User: The target is a bacterial arsenic metallochaperone of the ArsD family.

Target sequence: MSEQKTAKIFTMEKQFPCGEQSTCCGSIGQDEQEVSSLKKAIEDLGLEVQVYDIQKMNNPQDNPQVFKLLSSFGNKIVPVITIDDEVACMGQSATADVVSAIKSKL

Starting minibinder: PPYFDGIDLSELDDDIAIALRVLRGNRAMPKLTLEVFLEFTKEKAKRNNYSATYRRLIRLLEEFIAQQ

Predicted complex (target, then binder):
Amino acid sequence: MSEQKTAKIFTMEKQFPCGEQSTCCGSIGQDEQEVSSLKKAIEDLGLEVQVYDIQKMNNPQDNPQVFKLLSSFGNKIVPVITIDDEVACMGQSATADVVSAIKSKL
Amino acid sequence: PPYFDGIDLSELDDDIAIALRVLRGNRAMPKLTLEVFLEFTKEKAKRNNYSATYRRLIRLLEEFIAQQ
Repeated sequence: MSEQKTAKIFTMEKQFPCGEQSTCCGSIGQDEQEVSSLKKAIEDLGLEVQVYDIQKMNNPQDNPQVFKLLSSFGNKIVPVITIDDEVACMGQSATADVVSAIKSKL
Repeated sequence: PPYFDGIDLSELDDDIAIALRVLRGNRAMPKLTLEVFLEFTKEKAKRNNYSATYRRLIRLLEEFIAQQ
């Protein structure tokens, strides 16, 4: 029996750094509906899915790769998605693009 | 596609190496994310005295982004 792989979605509450009416920088993060879509689509690939809020992460040792990426590139790269703790994609908000990226890693 | 396969990941800082590995395995990295990656790679290149590996990576990233 194959072991089920675990996907982790590292994201944050959607924010608008230049304001909601600004056209210069858009949004950062994902709302609940976007997270639910991602989670469902990845579960349909046969993976266990865990969702993490990067604003509540206090321990770098929980995922050293994700902490390094966030420390270096900032929160604009969410969602960061790992498969068994290896980063598989980052910055993809469209569910179809995330699924495509993850399939290449299975 | 092996666009970046000539770059030795062991010659890069860990954060750059992780991001490049993701880019190699996945062509769909969004343009905004690519631009953040390039900007930070240039900063890392300064700290590494513009090593041949970092100079080559910068050139390849600029070419890749221009094609997007």

All structures and binding outcomes here are computational predictions, and none has been measured.

Is Thr33Val with Phe64Leu a gain-of-affinity change to the binder?

Advisor: No, predicted affinity is essentially unchanged. In binder helix 2, Thr33 only grazes the target's Ile77, Met90 and Gly91, while the similarly sized, nonpolar valine settles against Gly91. Binder position 64, in helix 3, has no lasting target contact with either side chain. The starting design remains the template for further edits.

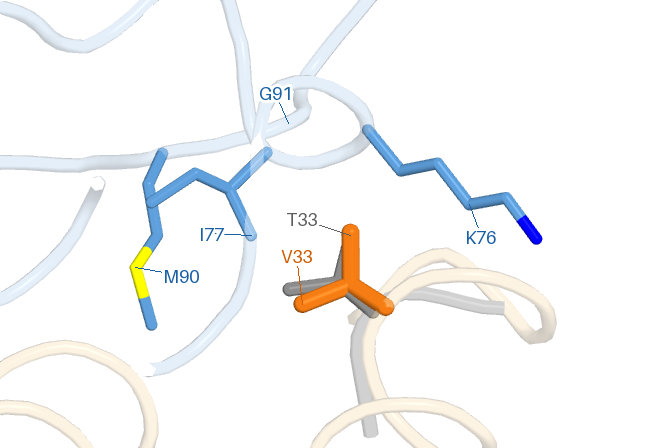
Thr33Val, with the old side chain gray, the new one orange, and target residues Lys76, Ile77, Met90 and Gly91 blue. The close-ups each come from a single predicted structure, whose polar contacts are dashed; a bond that most other predictions lack is treated as absent in the text.

User: True or false: the Val36Ile mutant binds less tightly than the template.

Advisor: False; it is predicted to bind more tightly. Both side chains reach from helix 2 to the target's Phe73 and Lys76, and binder Thr33 now rests against target Met90. Isoleucine's extra carbon may fill the space more snugly. Val36Ile joins the template.

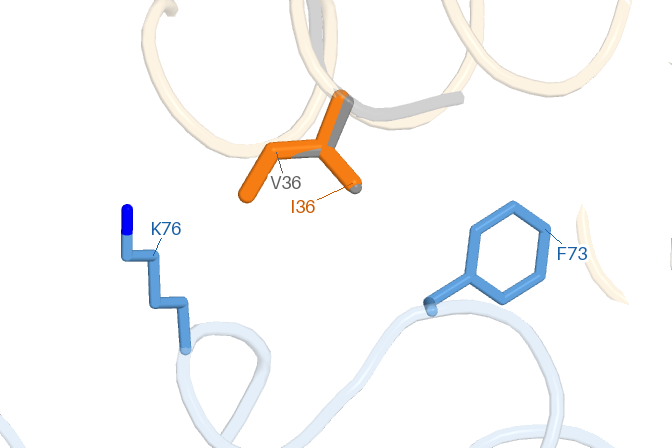
Val36Ile beside target Phe73 and Lys76.

User: For binding, is Phe40Lys an upgrade or a downgrade?

Advisor: A predicted upgrade. Phe40, in binder helix 2, lies against the target's Ser72 and Phe73. Lysine keeps the Phe73 contact and adds a hydrogen bond to the Ser72 backbone, while binder Ile36 reaches target Ile77. A hydrocarbon stem with a polar tip plausibly suits a spot offering both a ring and a backbone oxygen. Phe40Lys is carried forward.

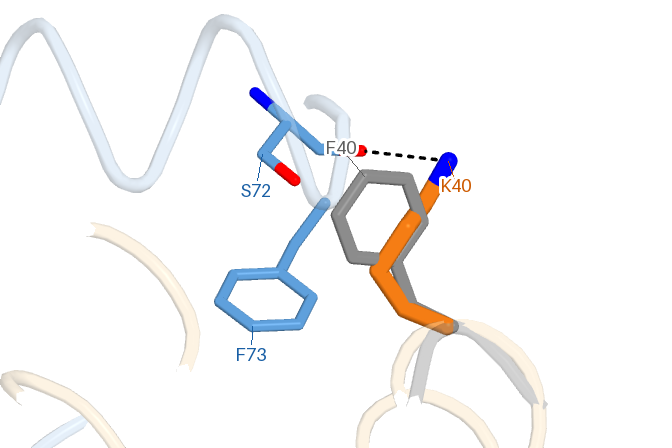
Phe40Lys beside target Ser72 and Phe73.

User: If the template acquires Gly25Lys, which way does binding move?

Advisor: Probably nowhere; the prediction stays flat. Gly25, in binder helix 1, only brushes target Ser104. Lysine brings a positive charge near target Lys105, but its flexibility may limit the repulsion. Binder Ala19 gains contact with target Met90, and binder Ile36 loses target Ile77. The template keeps glycine.

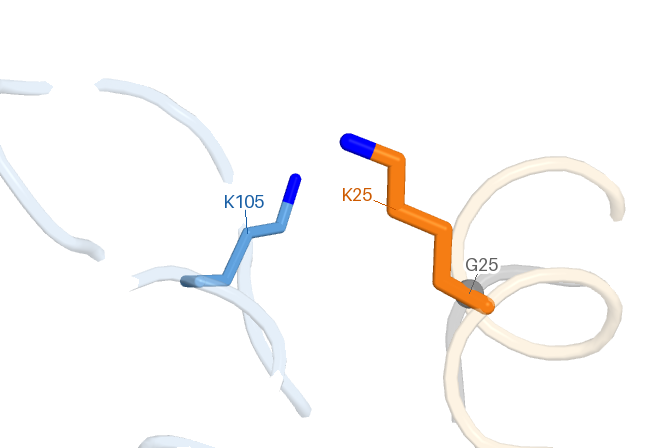
Gly25Lys near target Lys105.

User: Any binding benefit from Thr33Val alone?

Advisor: No benefit and no harm are predicted. Valine keeps threonine's contact with target Met90 and adds target Ile77, while binder Val22 also meets Met90. Binder Ile36 loses Ile77, however, so the packing may simply be redistributed. Threonine stays.

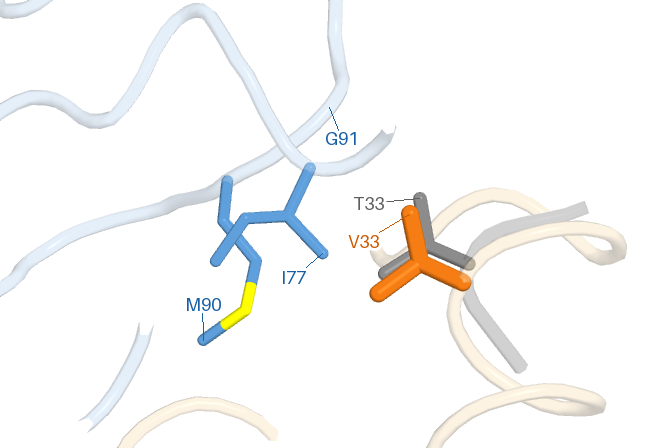
Thr33Val among target Ile77, Met90 and Gly91.

User: What is the net effect of Gln67Ala on binding?

Advisor: No net effect is predicted. Neither residue at this helix 3 position holds a contact with the target. Binder Ile36 again slips from target Ile77, suggesting that this contact matters little. The template is unchanged.

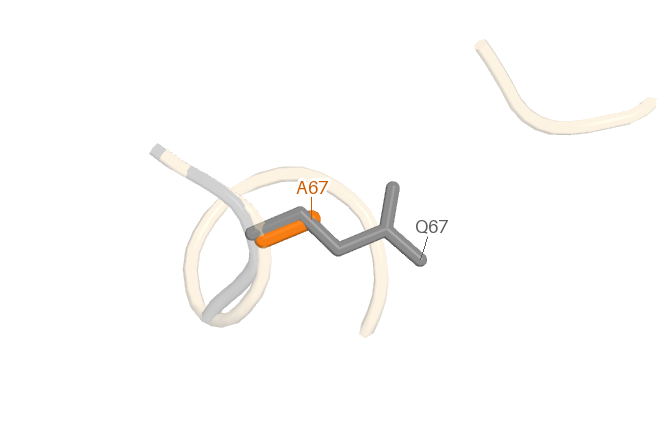
Gln67Ala, with no target residue close enough to show.

User: Is Ile16Thr a gain-of-affinity substitution?

Advisor: No, it reduces predicted affinity. Ile16, in binder helix 1, leans on target Phe73, whereas the shorter, more polar threonine has no stable partner on the target. Binder Lys40 also loses its hydrogen bond to target Ser72, although binder Asp15 gains contact with target Lys68. Poorer hydrophobic cover for the Phe73 ring is a likely cause. Isoleucine stays.

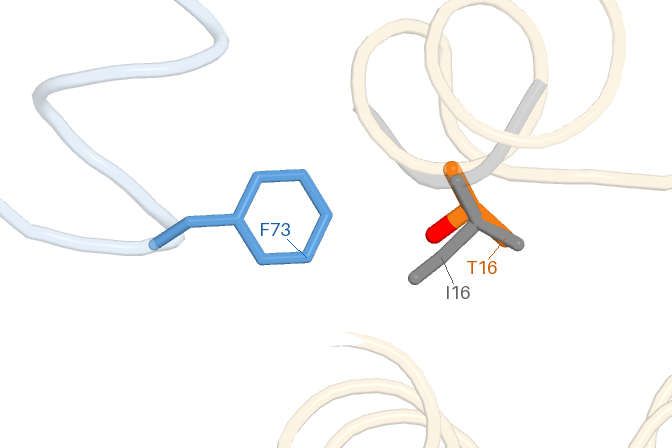
Ile16Thr beside target Phe73.

User: True or false: the mutant with Pro1Gly and Ile18Leu binds less tightly than the template.

Advisor: False; modelled binding is tighter. Binder position 1 is in a loop and makes no steady contact either way. In helix 1, Leu18 meets the same target residues as isoleucine did: Gln65, Lys68 and Leu69. Binder Asp15 also picks up target Lys68. Leucine's different branching may fit better, but neither edit is tested alone, so the credit belongs to the pair. Both enter the template.

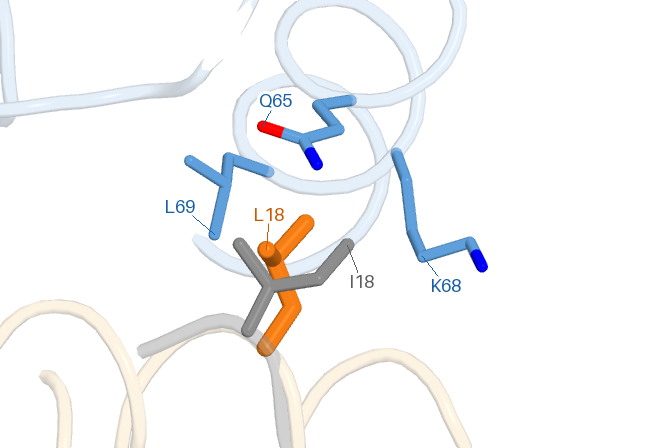
Ile18Leu against target Gln65, Lys68 and Leu69.

User: Is Asp15Leu with Ala19Trp an upgrade or a downgrade?

Advisor: A large predicted downgrade. In binder helix 1, Asp15 touches the target's Lys68 and hydrogen-bonds to its Ser72. Leucine spreads onto target Leu69 and Phe73 but gives up that bond. Binder Ala19 touches target Phe73, and tryptophan extends to Leu69 and Met90 as well. Meanwhile, binder Asp14 and Thr33 lose their packing with target Lys68 and Met90, respectively. Crowding or the missing hydrogen bond could be responsible, so touching more of the target need not mean fitting it better. Neither edit is kept.

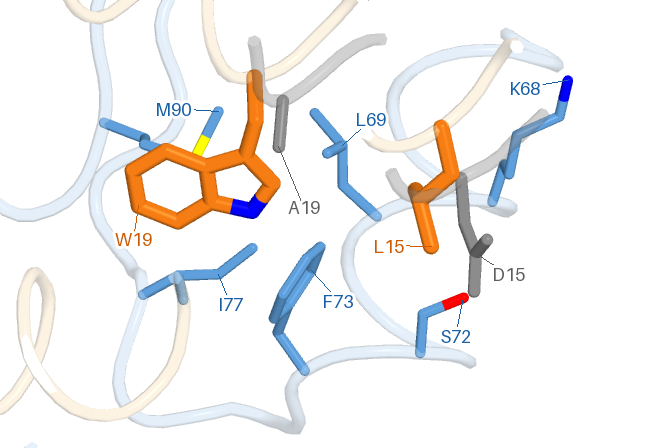
Asp15Leu and Ala19Trp with target Lys68, Leu69, Ser72, Phe73 and Met90.

User: If the template takes Ile36Val, which way does binding move?

Advisor: It is expected to stay about level. Valine still meets the target's Phe73 and Lys76. Some contacts elsewhere drop away, including binder Gly25's backbone hydrogen bond to target Ser104. The contacts don't explain why isoleucine helps earlier yet reversing it costs so little here. The template retains Ile36.

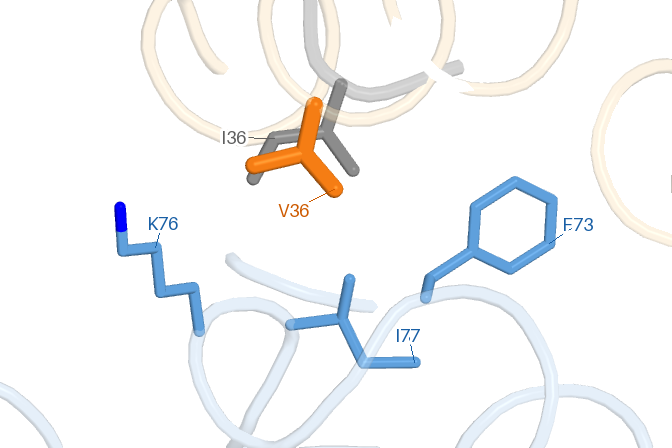
Ile36Val near target Phe73, Lys76 and Ile77.

User: Any binding benefit from Leu18Val?

Advisor: None; it is a predicted liability. Leucine spans the target's Gln65, Lys68 and Leu69, while valine reaches only Leu69. Both are hydrophobic, so the difference probably comes down to reach along this target helix. Leucine stays.

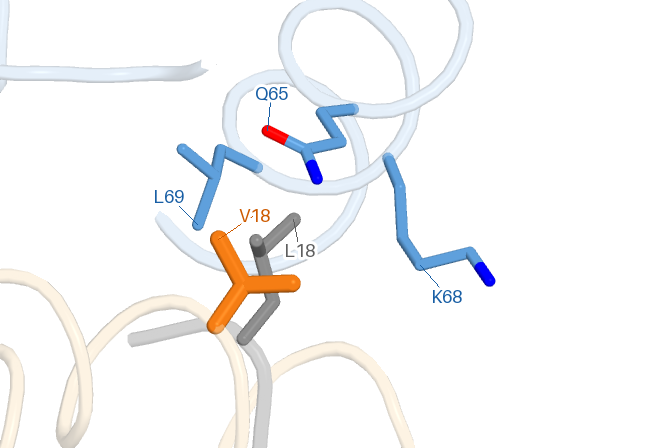
Leu18Val facing target Gln65, Lys68 and Leu69.

User: What is the net effect of Met29Tyr with Thr33Tyr?

Advisor: A large net loss in computed binding. Met29, in the loop after binder helix 1, nestles against target Met90, but tyrosine only skims the target's Cys89, Met90 and Gln92. Binder Tyr33 keeps Met90 and adds target Ile77, while binder Asn26 loses target Ala101. The rigid rings may fit poorly around Met90, though either edit could account for the loss. Both are dropped.

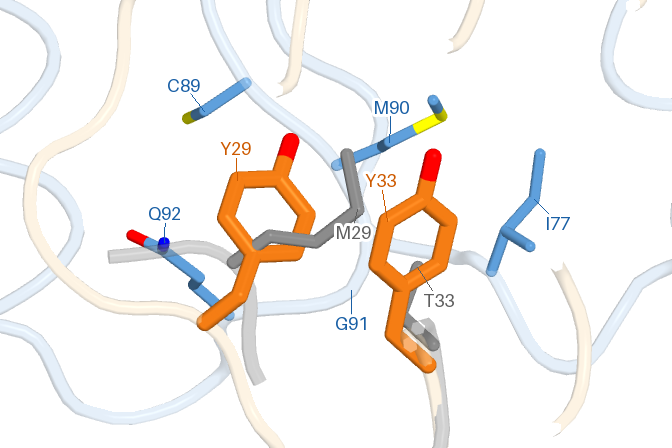
Met29Tyr and Thr33Tyr with target Ile77, Cys89, Met90, Gly91 and Gln92.

User: Is Val22Tyr with Gly25Asp a gain-of-affinity change?

Advisor: No, predicted affinity falls sharply. Val22, in binder helix 1, sits against Val87 and Cys89 on a target strand, and tyrosine shifts to that strand's Ala88, Cys89 and Met90. Binder Asp25 trades glycine's backbone hydrogen bond to target Ser104 for a salt bridge with target Lys105. The ring may be too bulky, or the trade may be a poor one. The template stands.

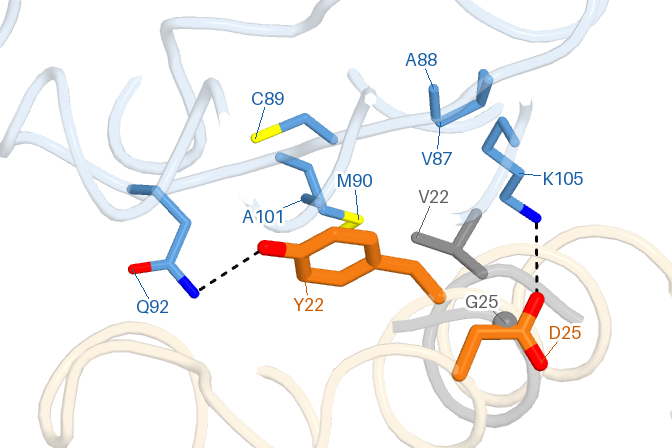
Val22Tyr and Gly25Asp with target Val87, Ala88, Cys89, Met90 and Lys105.

User: True or false: the Asp14Thr mutant binds less tightly than the template.

Advisor: False; predicted binding is roughly equal. Asp14, in binder helix 1, forms a salt bridge with target Lys68. Threonine stays against that lysine and hydrogen-bonds to it, and binder Ile36 regains target Ile77. A neutral polar partner appears sufficient here. The template keeps aspartate.

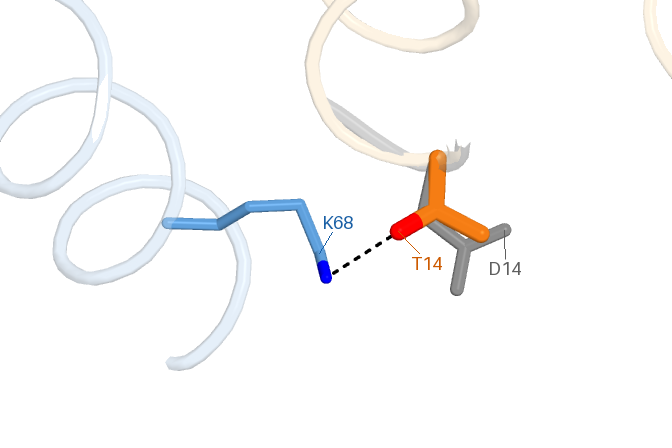
Asp14Thr beside target Lys68.

User: Is Leu18Trp with Asn26His an upgrade or a downgrade?

Advisor: A steep predicted downgrade. In the template, Leu18 lies along the target's Gln65, Lys68 and Leu69, and the binder's loop residue Asn26 touches target Ala101. The mutant cannot be placed reliably on the target, so its contacts are unknown. Both replacements are larger, which makes crowding a possibility. Neither is adopted.

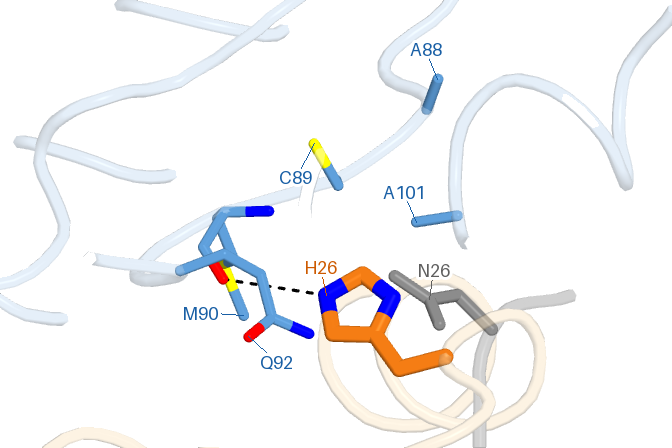
Asn26His with target Ala88, Cys89, Met90, Gln92 and Ala101.

User: If the template acquires Val22Tyr and Gly25Glu, where does binding go?

Advisor: Far downward, according to the prediction. Tyrosine keeps valine's contacts with target Val87 and Cys89, adds Ala88 and Met90, and hydrogen-bonds to the Met90 backbone. Glutamate replaces glycine's bond to target Ser104 with a salt bridge to target Lys105. Binder Asn26 leaves target Ala101 and bonds to Ser104 instead. Both Val22Tyr mutants fare badly, but both also put an acid at binder position 25, so the blame cannot be separated. The template is unchanged.

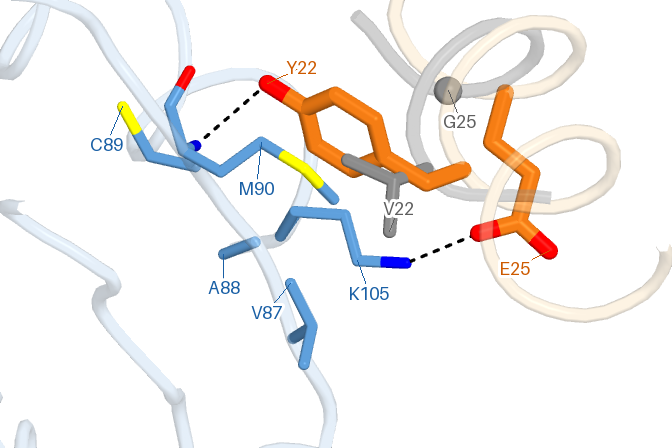
Val22Tyr and Gly25Glu with target Val87, Ala88, Cys89, Met90 and Lys105.

User: Any binding benefit from Ala19Lys with Phe37Tyr?

Advisor: None; the pair is a severe predicted liability. The binder's Ala19 and Phe37 meet target Phe73 from helices 1 and 2. No trustworthy bound arrangement emerges for the mutant, so contacts cannot explain the result. A long charged chain and an added hydroxyl may be hard to accommodate in this hydrophobic cluster. Neither edit is kept.

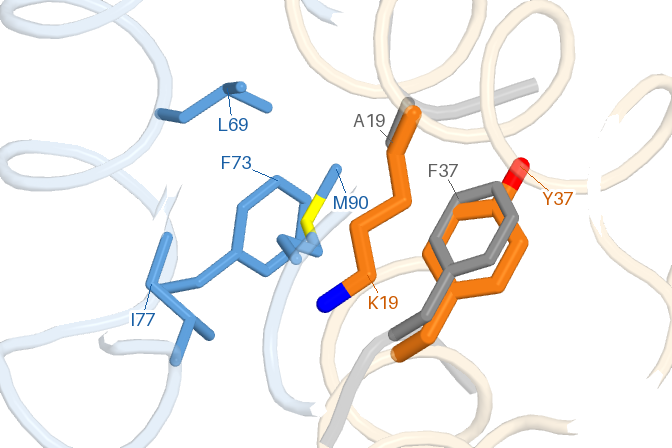
Ala19Lys and Phe37Tyr with target Leu69, Phe73, Ile77 and Met90.

User: Which design is best overall, and what does this target want from a binder?

Advisor: The best carries Pro1Gly, Ile18Leu, Val36Ile and Phe40Lys. Its predicted binding is far better than the starting design's, and its interface is modelled with confidence.

Final sequence: GPYFDGIDLSELDDDIALALRVLRGNRAMPKLTLEIFLEKTKEKAKRNNYSATYRRLIRLLEEFIAQQ

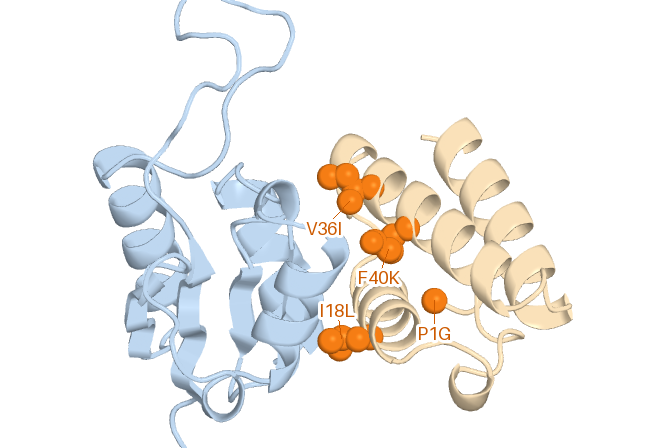
The final complex, with the target pale blue, the binder pale orange, and side chains that differ from the start as orange spheres.

The predictions favor hydrophobic cover for target Phe73, supplied by binder Ile16, Ala19, Phe37 and isoleucine or valine at 36. Beside this cluster, they prefer lysine to phenylalanine at binder position 40, where it also bonds to the target's Ser72 backbone. At binder position 18, they favor leucine's reach across target Gln65, Lys68 and Leu69.

The best design meets the target's Val87 to Met90 strand with the nonaromatic Val22, Met29 and Thr33. Its polar contacts include binder Asp15 with target Ser72, and binder Asp14 with target Lys68, where threonine serves about as well.

The predictions argue against shortening binder positions 16 or 18. They also disfavor the paired edits that bring large rings to binder positions 18, 19, 22, 29 or 33, or lysine to 19, although individual blame there is uncertain. Above all, they favor a close fit from modestly sized side chains, and extra contacts or a new salt bridge do not rescue the bulkier mutants.